# Shaping a nanobody against PAI 1

A methionine sits on a helix of the target, its flexible, oily side chain in a site otherwise rich in charges. The target is protease synthase and sporulation negative regulatory protein PAI 1, from Lentisphaerota.

Target sequence: MDIHLRILDKAELALVRRVADIVWPITFQEILSPEQMAYMMEMMYAAEVMEREYDEGVSFCGVFDEEKPIGYLAWGRSDSAPDTAKLHKCYLLPEYQGKGIGSMMLNKAKVYAKEAGFAKLRLNVNRNNAKAIKAYVRNGFQTVETVDRAIGHGFFMNDYVMEAEI

Starting nanobody: QVQLQESGGGLVQAGGSLRLSCAASGSGSGFQRTDWDRQAPGKQRELVATILISGLTYYADSVKGRFTISRDNAKNTVYLQMNSLKPEDTAVYYCNALNFYGGHDLYHYWGQGTQVTVSS

In silico complex, binder last:
């Protein structure tokens, strides 16, 4: 097992969607309806969406075991707080979880944001995603807000906003 | 600053057609989601149609088969083609657009509305 991260170029963003197609159903099967999951996958992982985010300064990173993509993260600036970066995506294939790789990914995201001049790293997490919340708490994140956001068609994102000093 | 401007509203006989336009200015990028909503006097605002950046569309049951939402990326404009209009379609129609950066940072933009009146 030879785990490493690297920054993806725009042509590689399809890799993110391929891993997400595997990880999202497993992560959210008891949290989101199939209909809401399909809607959110289009809103967040359509090629056109990720390419626009890339062009606007979002950094995408792949996580690899040798040549195998096993996870991804995405981060960028927060428009609402100039000293704060936003971790937009952070996912790992289920068979690679529980091995310290998720903590390595979070630490890398903090390093990237700190090197870019940010003092804090912020994320949203579904309140019913207990596994992810526990991982974030272990990695120095605290809940700073609870939000419910209507996203259309009667669907909601029901999240904690969590933040860490970096 | 992003601004949305609706046009194409007016008075039309039942059974007729209108095409609404929603032109965006002040943005170099498209929107993840653009909606047409409507509000009749004394009624709650109703979602009518949605188009996603991927091209996927959604419609309220009350307009399905009669209304078509579309997008022209070169003109940064979203259209609502409304056919077989009924008096019940009388409302102010609002264009609104959303971006979800990373799916969590919501930016929502609203137009001022355009009146559609369908006479019997």
């Amino acid at each position: 097992m030879d785990i490493h991260l690297r920054i993806l170029d725009k042509a590689e963003l399809a890799l993110v969607r391929r891993v997400a197609d595997i990880v999202w159903p497993i992560t959210f099967q008891e949290i989101l309806s199939p209909e809401q999951m399909a809607y959110m996958m289009e809103m967040m992982y359509a090629a056109e969406v990720m390419e626009r985010e890339y062009d606007e300064g979002v950094s995408f990173c792949g996580v690899f075991d040798e040549e195998k993509p096993i996870g991804y993260l995405a981060w960028g600036r927060s428009d609402s707080a100039p000293d704060t970066a936003k971790l937009h995506k952070c996912y790992l294939l289920p068979e690679y979880q529980g091995k310290g790789i998720g903590s390595m990914m979070l630490n890398k995201a903090k390093v990237y944001a700190k090197e870019a001049g940010f003092a804090k790293l912020r994320l949203n997490v579904n309140r019913n995603n207990a596994k992810a919340i526990k991982a974030y708490v272990r990695n120095g994140f605290q809940t700073v807000e609870t939000v419910d956001r209507a996203i259309g068609h009667g669907f909601f994102m029901n999240d904690y906003v969590m933040e860490a000093e970096i | 600053q992003v601004q949305l401007q609706e046009s194409g509203g007016g008075l039309v006989q039942a059974g007729g057609s209108l095409r609404l336009s929603c032109a965006a200015s002040g943005s170099g990028s498209g929107f993840q989601r653009t909606d047409w909503d409507r509000q009749a006097p004394g009624k709650q605002r109703e979602l009518v149609a949605t188009i996603l950046i991927s091209g996927l569309t959604y419609y309220a049951d009350s307009v399905k088969g009669r209304f078509t939402i579309s997008r022209d990326n070169a003109k940064n404009t979203v259209y609502l083609q409304m056919n077989s209009l009924k008096p019940e379609d009388t409302a102010v129609y609002y264009c609104n657009a959303l971006n979800f950066y990373g799916g969590h940072d919501l930016y929502h933009y609203w137009g001022q509305g355009t009146q559609v009146t369908v006479s019997s």

That methionine is target M43, and all three binding loops of the nanobody (CDR1, CDR2 and CDR3) touch it. Numbering is sequential along each chain, not by an antibody scheme. All structures and binding outcomes here come from computation, not measurement. Each trial edits the running best, initially the starting nanobody.

## 1. What does I53Y + S54T + H104T do?

The variant ranks far worse. Beforehand, I53 in CDR2 rests against target E48, S54 hydrogen-bonds to target E42, and H104 in CDR3 touches target N124. Afterward the binder cannot be placed reliably, and no single edit can be blamed.

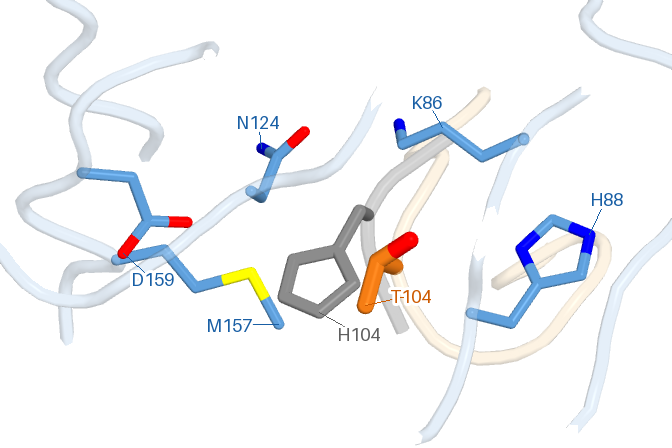
H104T near target K86, H88 and N124, with the old side chain gray, the new one orange and target residues blue. Throughout, dashed lines are the polar contacts of just the one model drawn; the text goes by what most predictions agree on, which may be fewer bonds.

## 2. How does T50L + L52P + F100S fare?

It is predicted to bind far more weakly, with no dependable pose. The edits remove T50's hydrogen-bonding group beside target H153, the leucine against target E42 and M43, and the ring against target M43 and I151. Uncovering the methionine is one plausible cost.

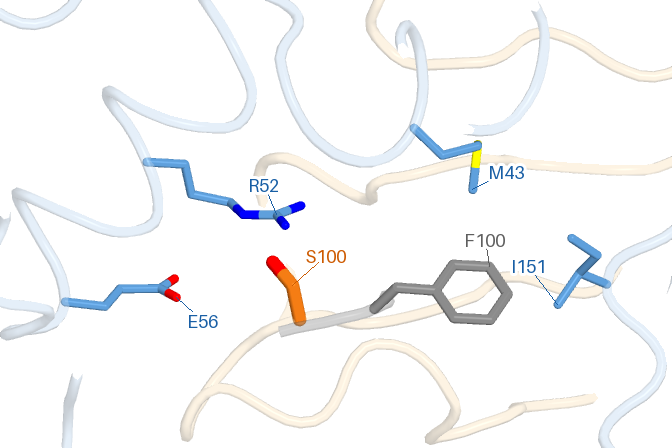
F100S, laid onto the earlier pose, near target M43 and I151.

## 3. What follows from L56D + Y58F?

This CDR2 pair is predicted to be very harmful. L56 originally leans on target E42, and Y58 on target Y39 and H153. The new pose is uncertain. Aspartate may repel the glutamate, but its effect cannot be separated from that of losing the tyrosine hydroxyl.

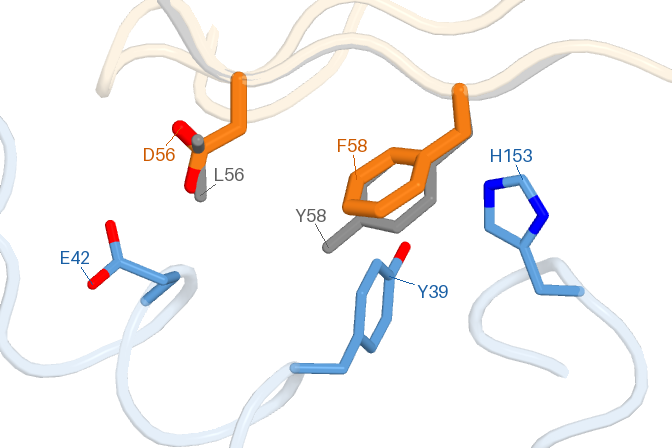
L56D + Y58F, laid onto the earlier pose, near target Y39, E42 and H153.

## 4. What happens with R33E?

The design ranks far worse, so the start remains the running best. R33 in CDR1 hydrogen-bonds to target Y39 and the backbone of target I151, while the glutamate version finds no convincing placement. A negative charge probably suits this glutamate-rich site poorly.

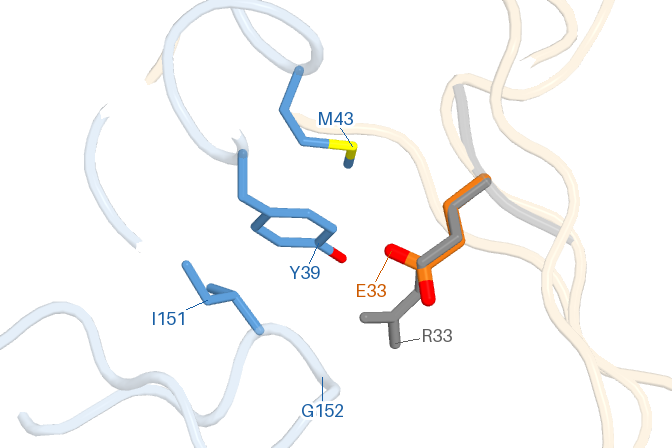
R33E, laid onto the earlier pose, near target Y39, M43 and I151.

## 5. Where does N99R rank?

It ranks better and becomes the running best. This CDR3 position trades a hydrogen bond to target R52 for a salt bridge with target E56. The new arginine also lies against target R52, so the bridge and packing apparently outweigh the repulsion between like charges.

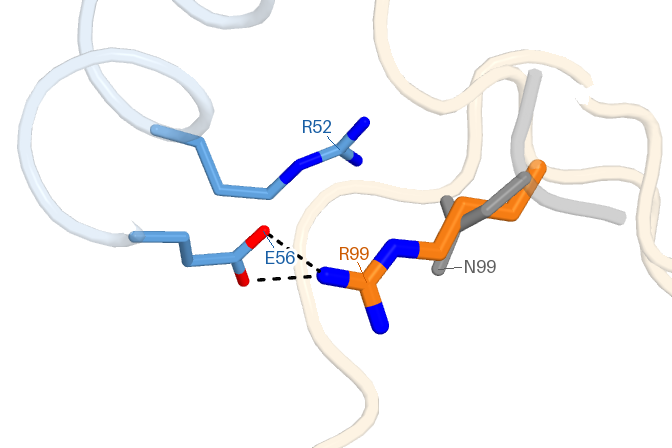
N99R beside target R52 and E56.

## 6. What is the effect of I53L?

The result is a far poorer predicted binder and is dropped. I53 nestles against target E48 and V49, whereas leucine yields no trustworthy pose. The two side chains differ only in branching, so shape may matter, but the contacts do not explain so large a loss.

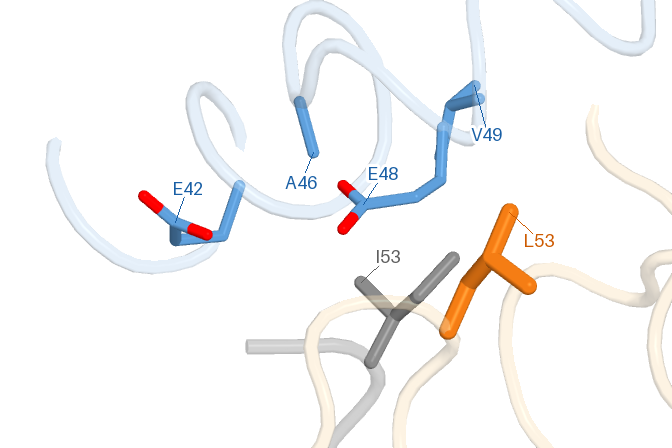
I53L near target E48 and V49.

## 7. How does Q32N + F100W compare?

The pair is predicted to bind more tightly and is carried forward. In CDR1, the shorter N32 keeps the hydrogen bond to target M43's backbone, leaves target V49 and bonds to target R52. W100 retains the phenylalanine's contacts with target M43, M44, I151 and M157 and also reaches target M40. A larger ring plausibly fills this methionine-rich patch better, though neither edit is tested alone.

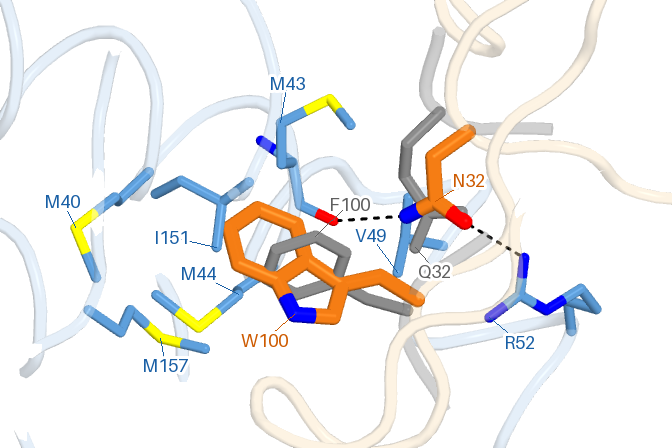
Q32N + F100W among target M40, M43, M44, R52 and I151.

## 8. What does H104S change?

It makes a better predicted binder and is kept. Serine gives up histidine's packing against target N124 and M157, preserves the backbone hydrogen bond to target R149, and adds a bond to target H88. A small hydroxyl group seems to fit these polar strand residues more comfortably.

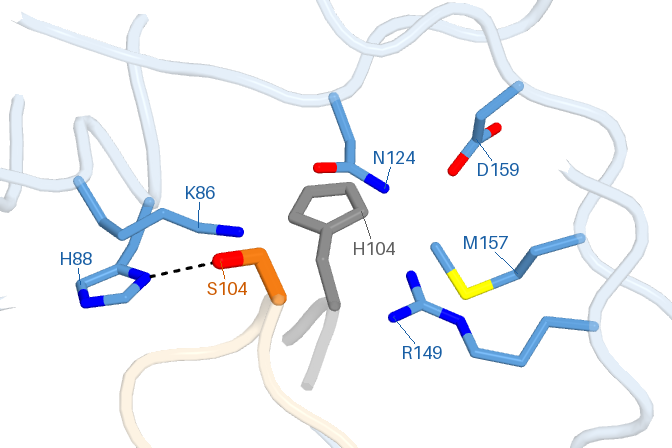
H104S near target H88, N124, R149 and M157.

## 9. What comes of L98I?

The edit is predicted to be harmless, ranking about the same, and is not adopted. This CDR3 side chain shifts from target I151 to target M43, apparently exchanging one hydrophobic contact for another of similar worth.

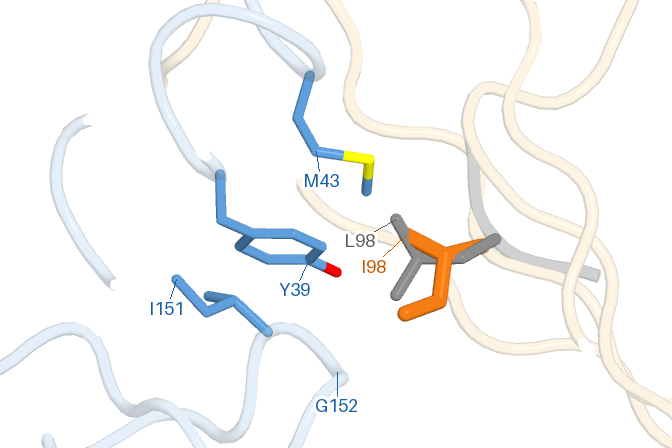
L98I near target M43 and I151.

## 10. How does W100D + Y101L turn out?

It ranks far worse and is discarded. The binder loses the tryptophan against target M43, M44, I151 and M157, along with the tyrosine that bonds to target E56's backbone. No reliable pose emerges. Burying aspartate among methionines is probably costly, although Y101L may contribute.

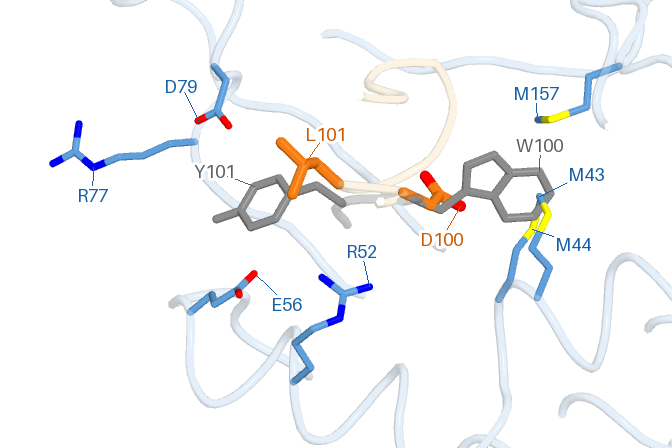
W100D + Y101L, laid onto the earlier pose, near target M43, M44, E56 and M157.

## 11. What does Y58V + Y107D do?

This variant is predicted to bind far more weakly and is set aside. V58 only grazes target H153, where the tyrosine packed. In CDR3, Y107 lay against target D79 and hydrogen-bonded to it, but D107 holds no lasting contact. Shorter reach and repulsion between aspartates are both plausible causes.

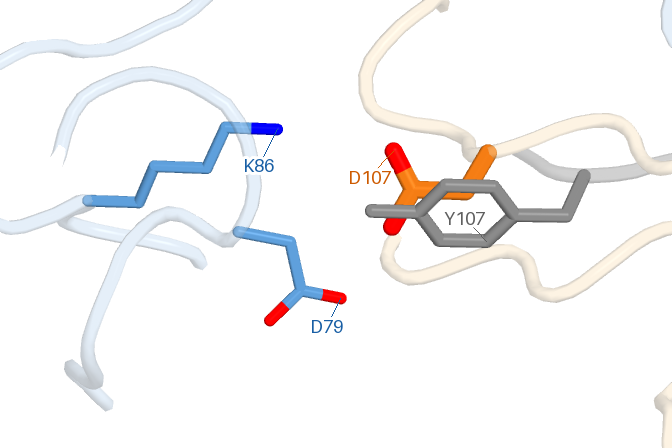
Y107D near target D79 and K86.

## 12. Where does G102T rank?

It ranks far worse, so glycine stays. Its CDR3 backbone hydrogen-bonds to target E53 and H88, whereas threonine merely rests against that histidine. Binder S104 also switches its bond from target H88 to K86. The loop may need glycine's small size or backbone freedom here.

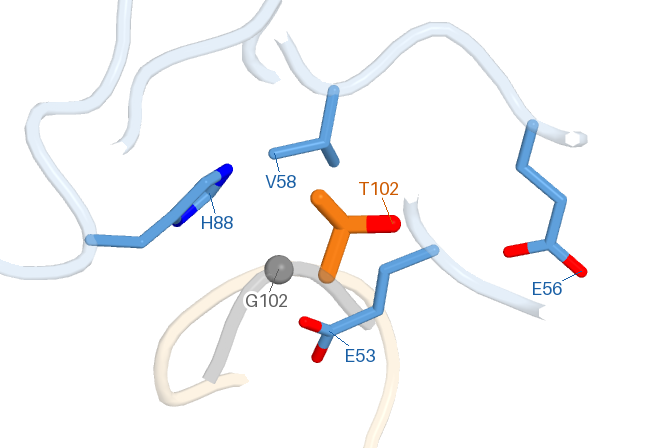
G102T near target E53 and H88.

## 13. What happens with L106E?

The design is a poorer predicted binder and is not kept. L106 in CDR3 lies against target R149 and I151. Glutamate forms a salt bridge with the arginine but loses the isoleucine, which suggests that nonpolar contact is worth more here than a charge pair.

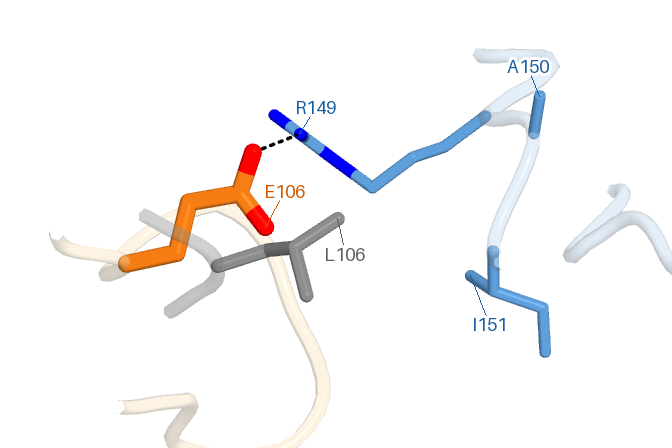
L106E beside target R149, A150 and I151.

## 14. How does R33S + L52F + L106V fare?

It is predicted to bind far more tightly and becomes the running best. S33 still touches target M43 but gives up arginine's contacts with target Y39, G152 and H153. F52 spreads across target Y39, E42 and M43, where leucine reached only the glutamate. V106 maintains the packing against target R149 and I151, and binder L47 and T50 regain contact with target H153.

Shrinking residue 33 may make room for the aromatic ring, but the credit belongs to the edits as a group.

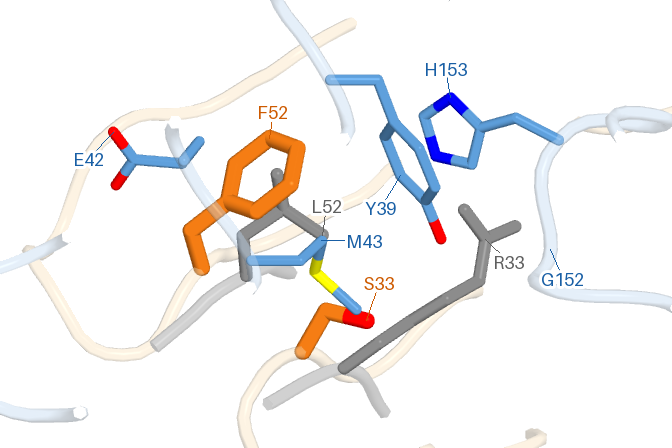
R33S + L52F near target Y39, E42, M43 and H153.

## 15. What follows from G30S + L56K?

The variant ranks about the same, leaving the running best unchanged. S30 in CDR1 keeps glycine's backbone hydrogen bond to target R52. K56 replaces packing against target E42 with a salt bridge, and binder Y101 picks up target R77. These polar gains may only repay the cost of displacing water.

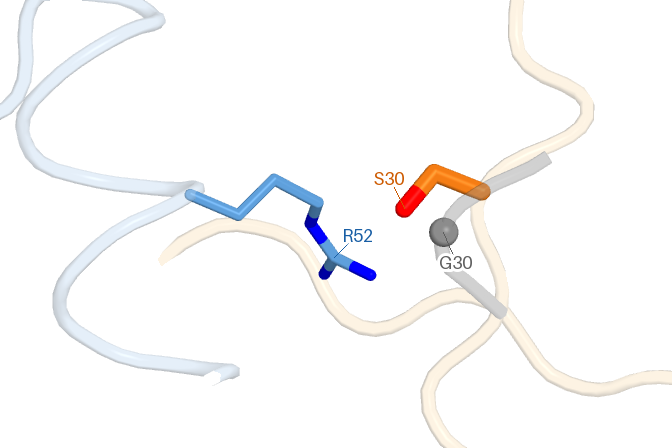
G30S beside target R52.

## 16. What is the effect of D35H + F52P?

The pair is predicted to be very harmful and is rejected. Position 35 in CDR1 hardly reaches the target with either side chain. P52 only brushes target E42 and M43 and loses target Y39, while binder N32, L56 and R99 also lose packing. Removing the ring or constraining CDR2 with proline could explain this, though D35H may share the blame.

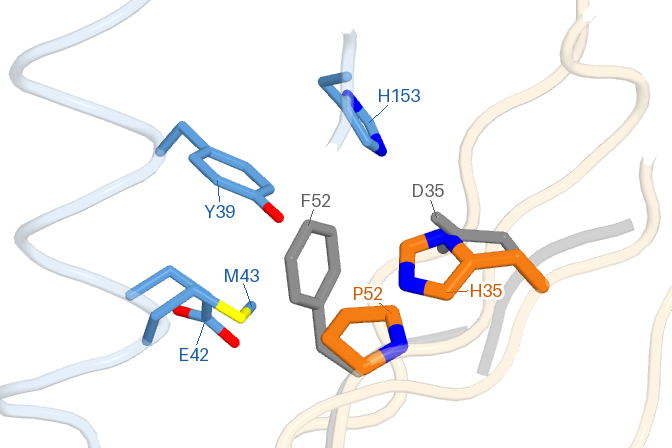
D35H + F52P near target Y39, E42, M43 and H153.

## The resulting design

The overall best comes from trial 14 and carries Q32N + R33S + L52F + N99R + F100W + H104S + L106V. It ranks far better than the start, and its interface is predicted with confidence.

Final sequence: QVQLQESGGGLVQAGGSLRLSCAASGSGSGFNSTDWDRQAPGKQRELVATIFISGLTYYADSVKGRFTISRDNAKNTVYLQMNSLKPEDTAVYYCNALRWYGGSDVYHYWGQGTQVTVSS

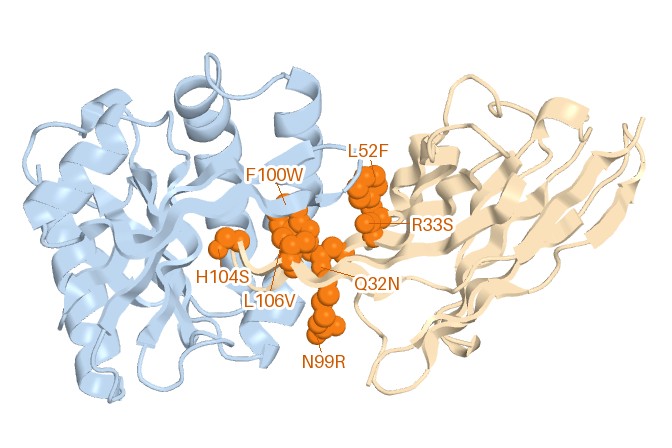
The final complex, with the target pale blue, the binder pale orange and side chains that differ from the start as orange spheres.

## What this target wants

The predictions favor aromatic cover around target M43. Binder W100 lies among the target's methionines and F52 spans target Y39, E42 and M43, with compact N32 and S33 alongside. All arrived in combined edits, so their individual worth is inferred.

Around that core, the models favor a binder with arginine at 99 facing target E56, glycine at 102, a small polar residue at 104, and a nonpolar one at 106 against target I151. They also favor keeping isoleucine at 53 and, less certainly, the tyrosines at 58 and 107 that meet target H153 and D79.

The edits to avoid include acidic side chains at binder positions 33 and 106, and probably at 56, 100 and 107, where they were tried only in combination. Both variants with proline at 52 also rank far worse. A new salt bridge is no guarantee of tighter predicted binding, especially when it costs hydrophobic contact.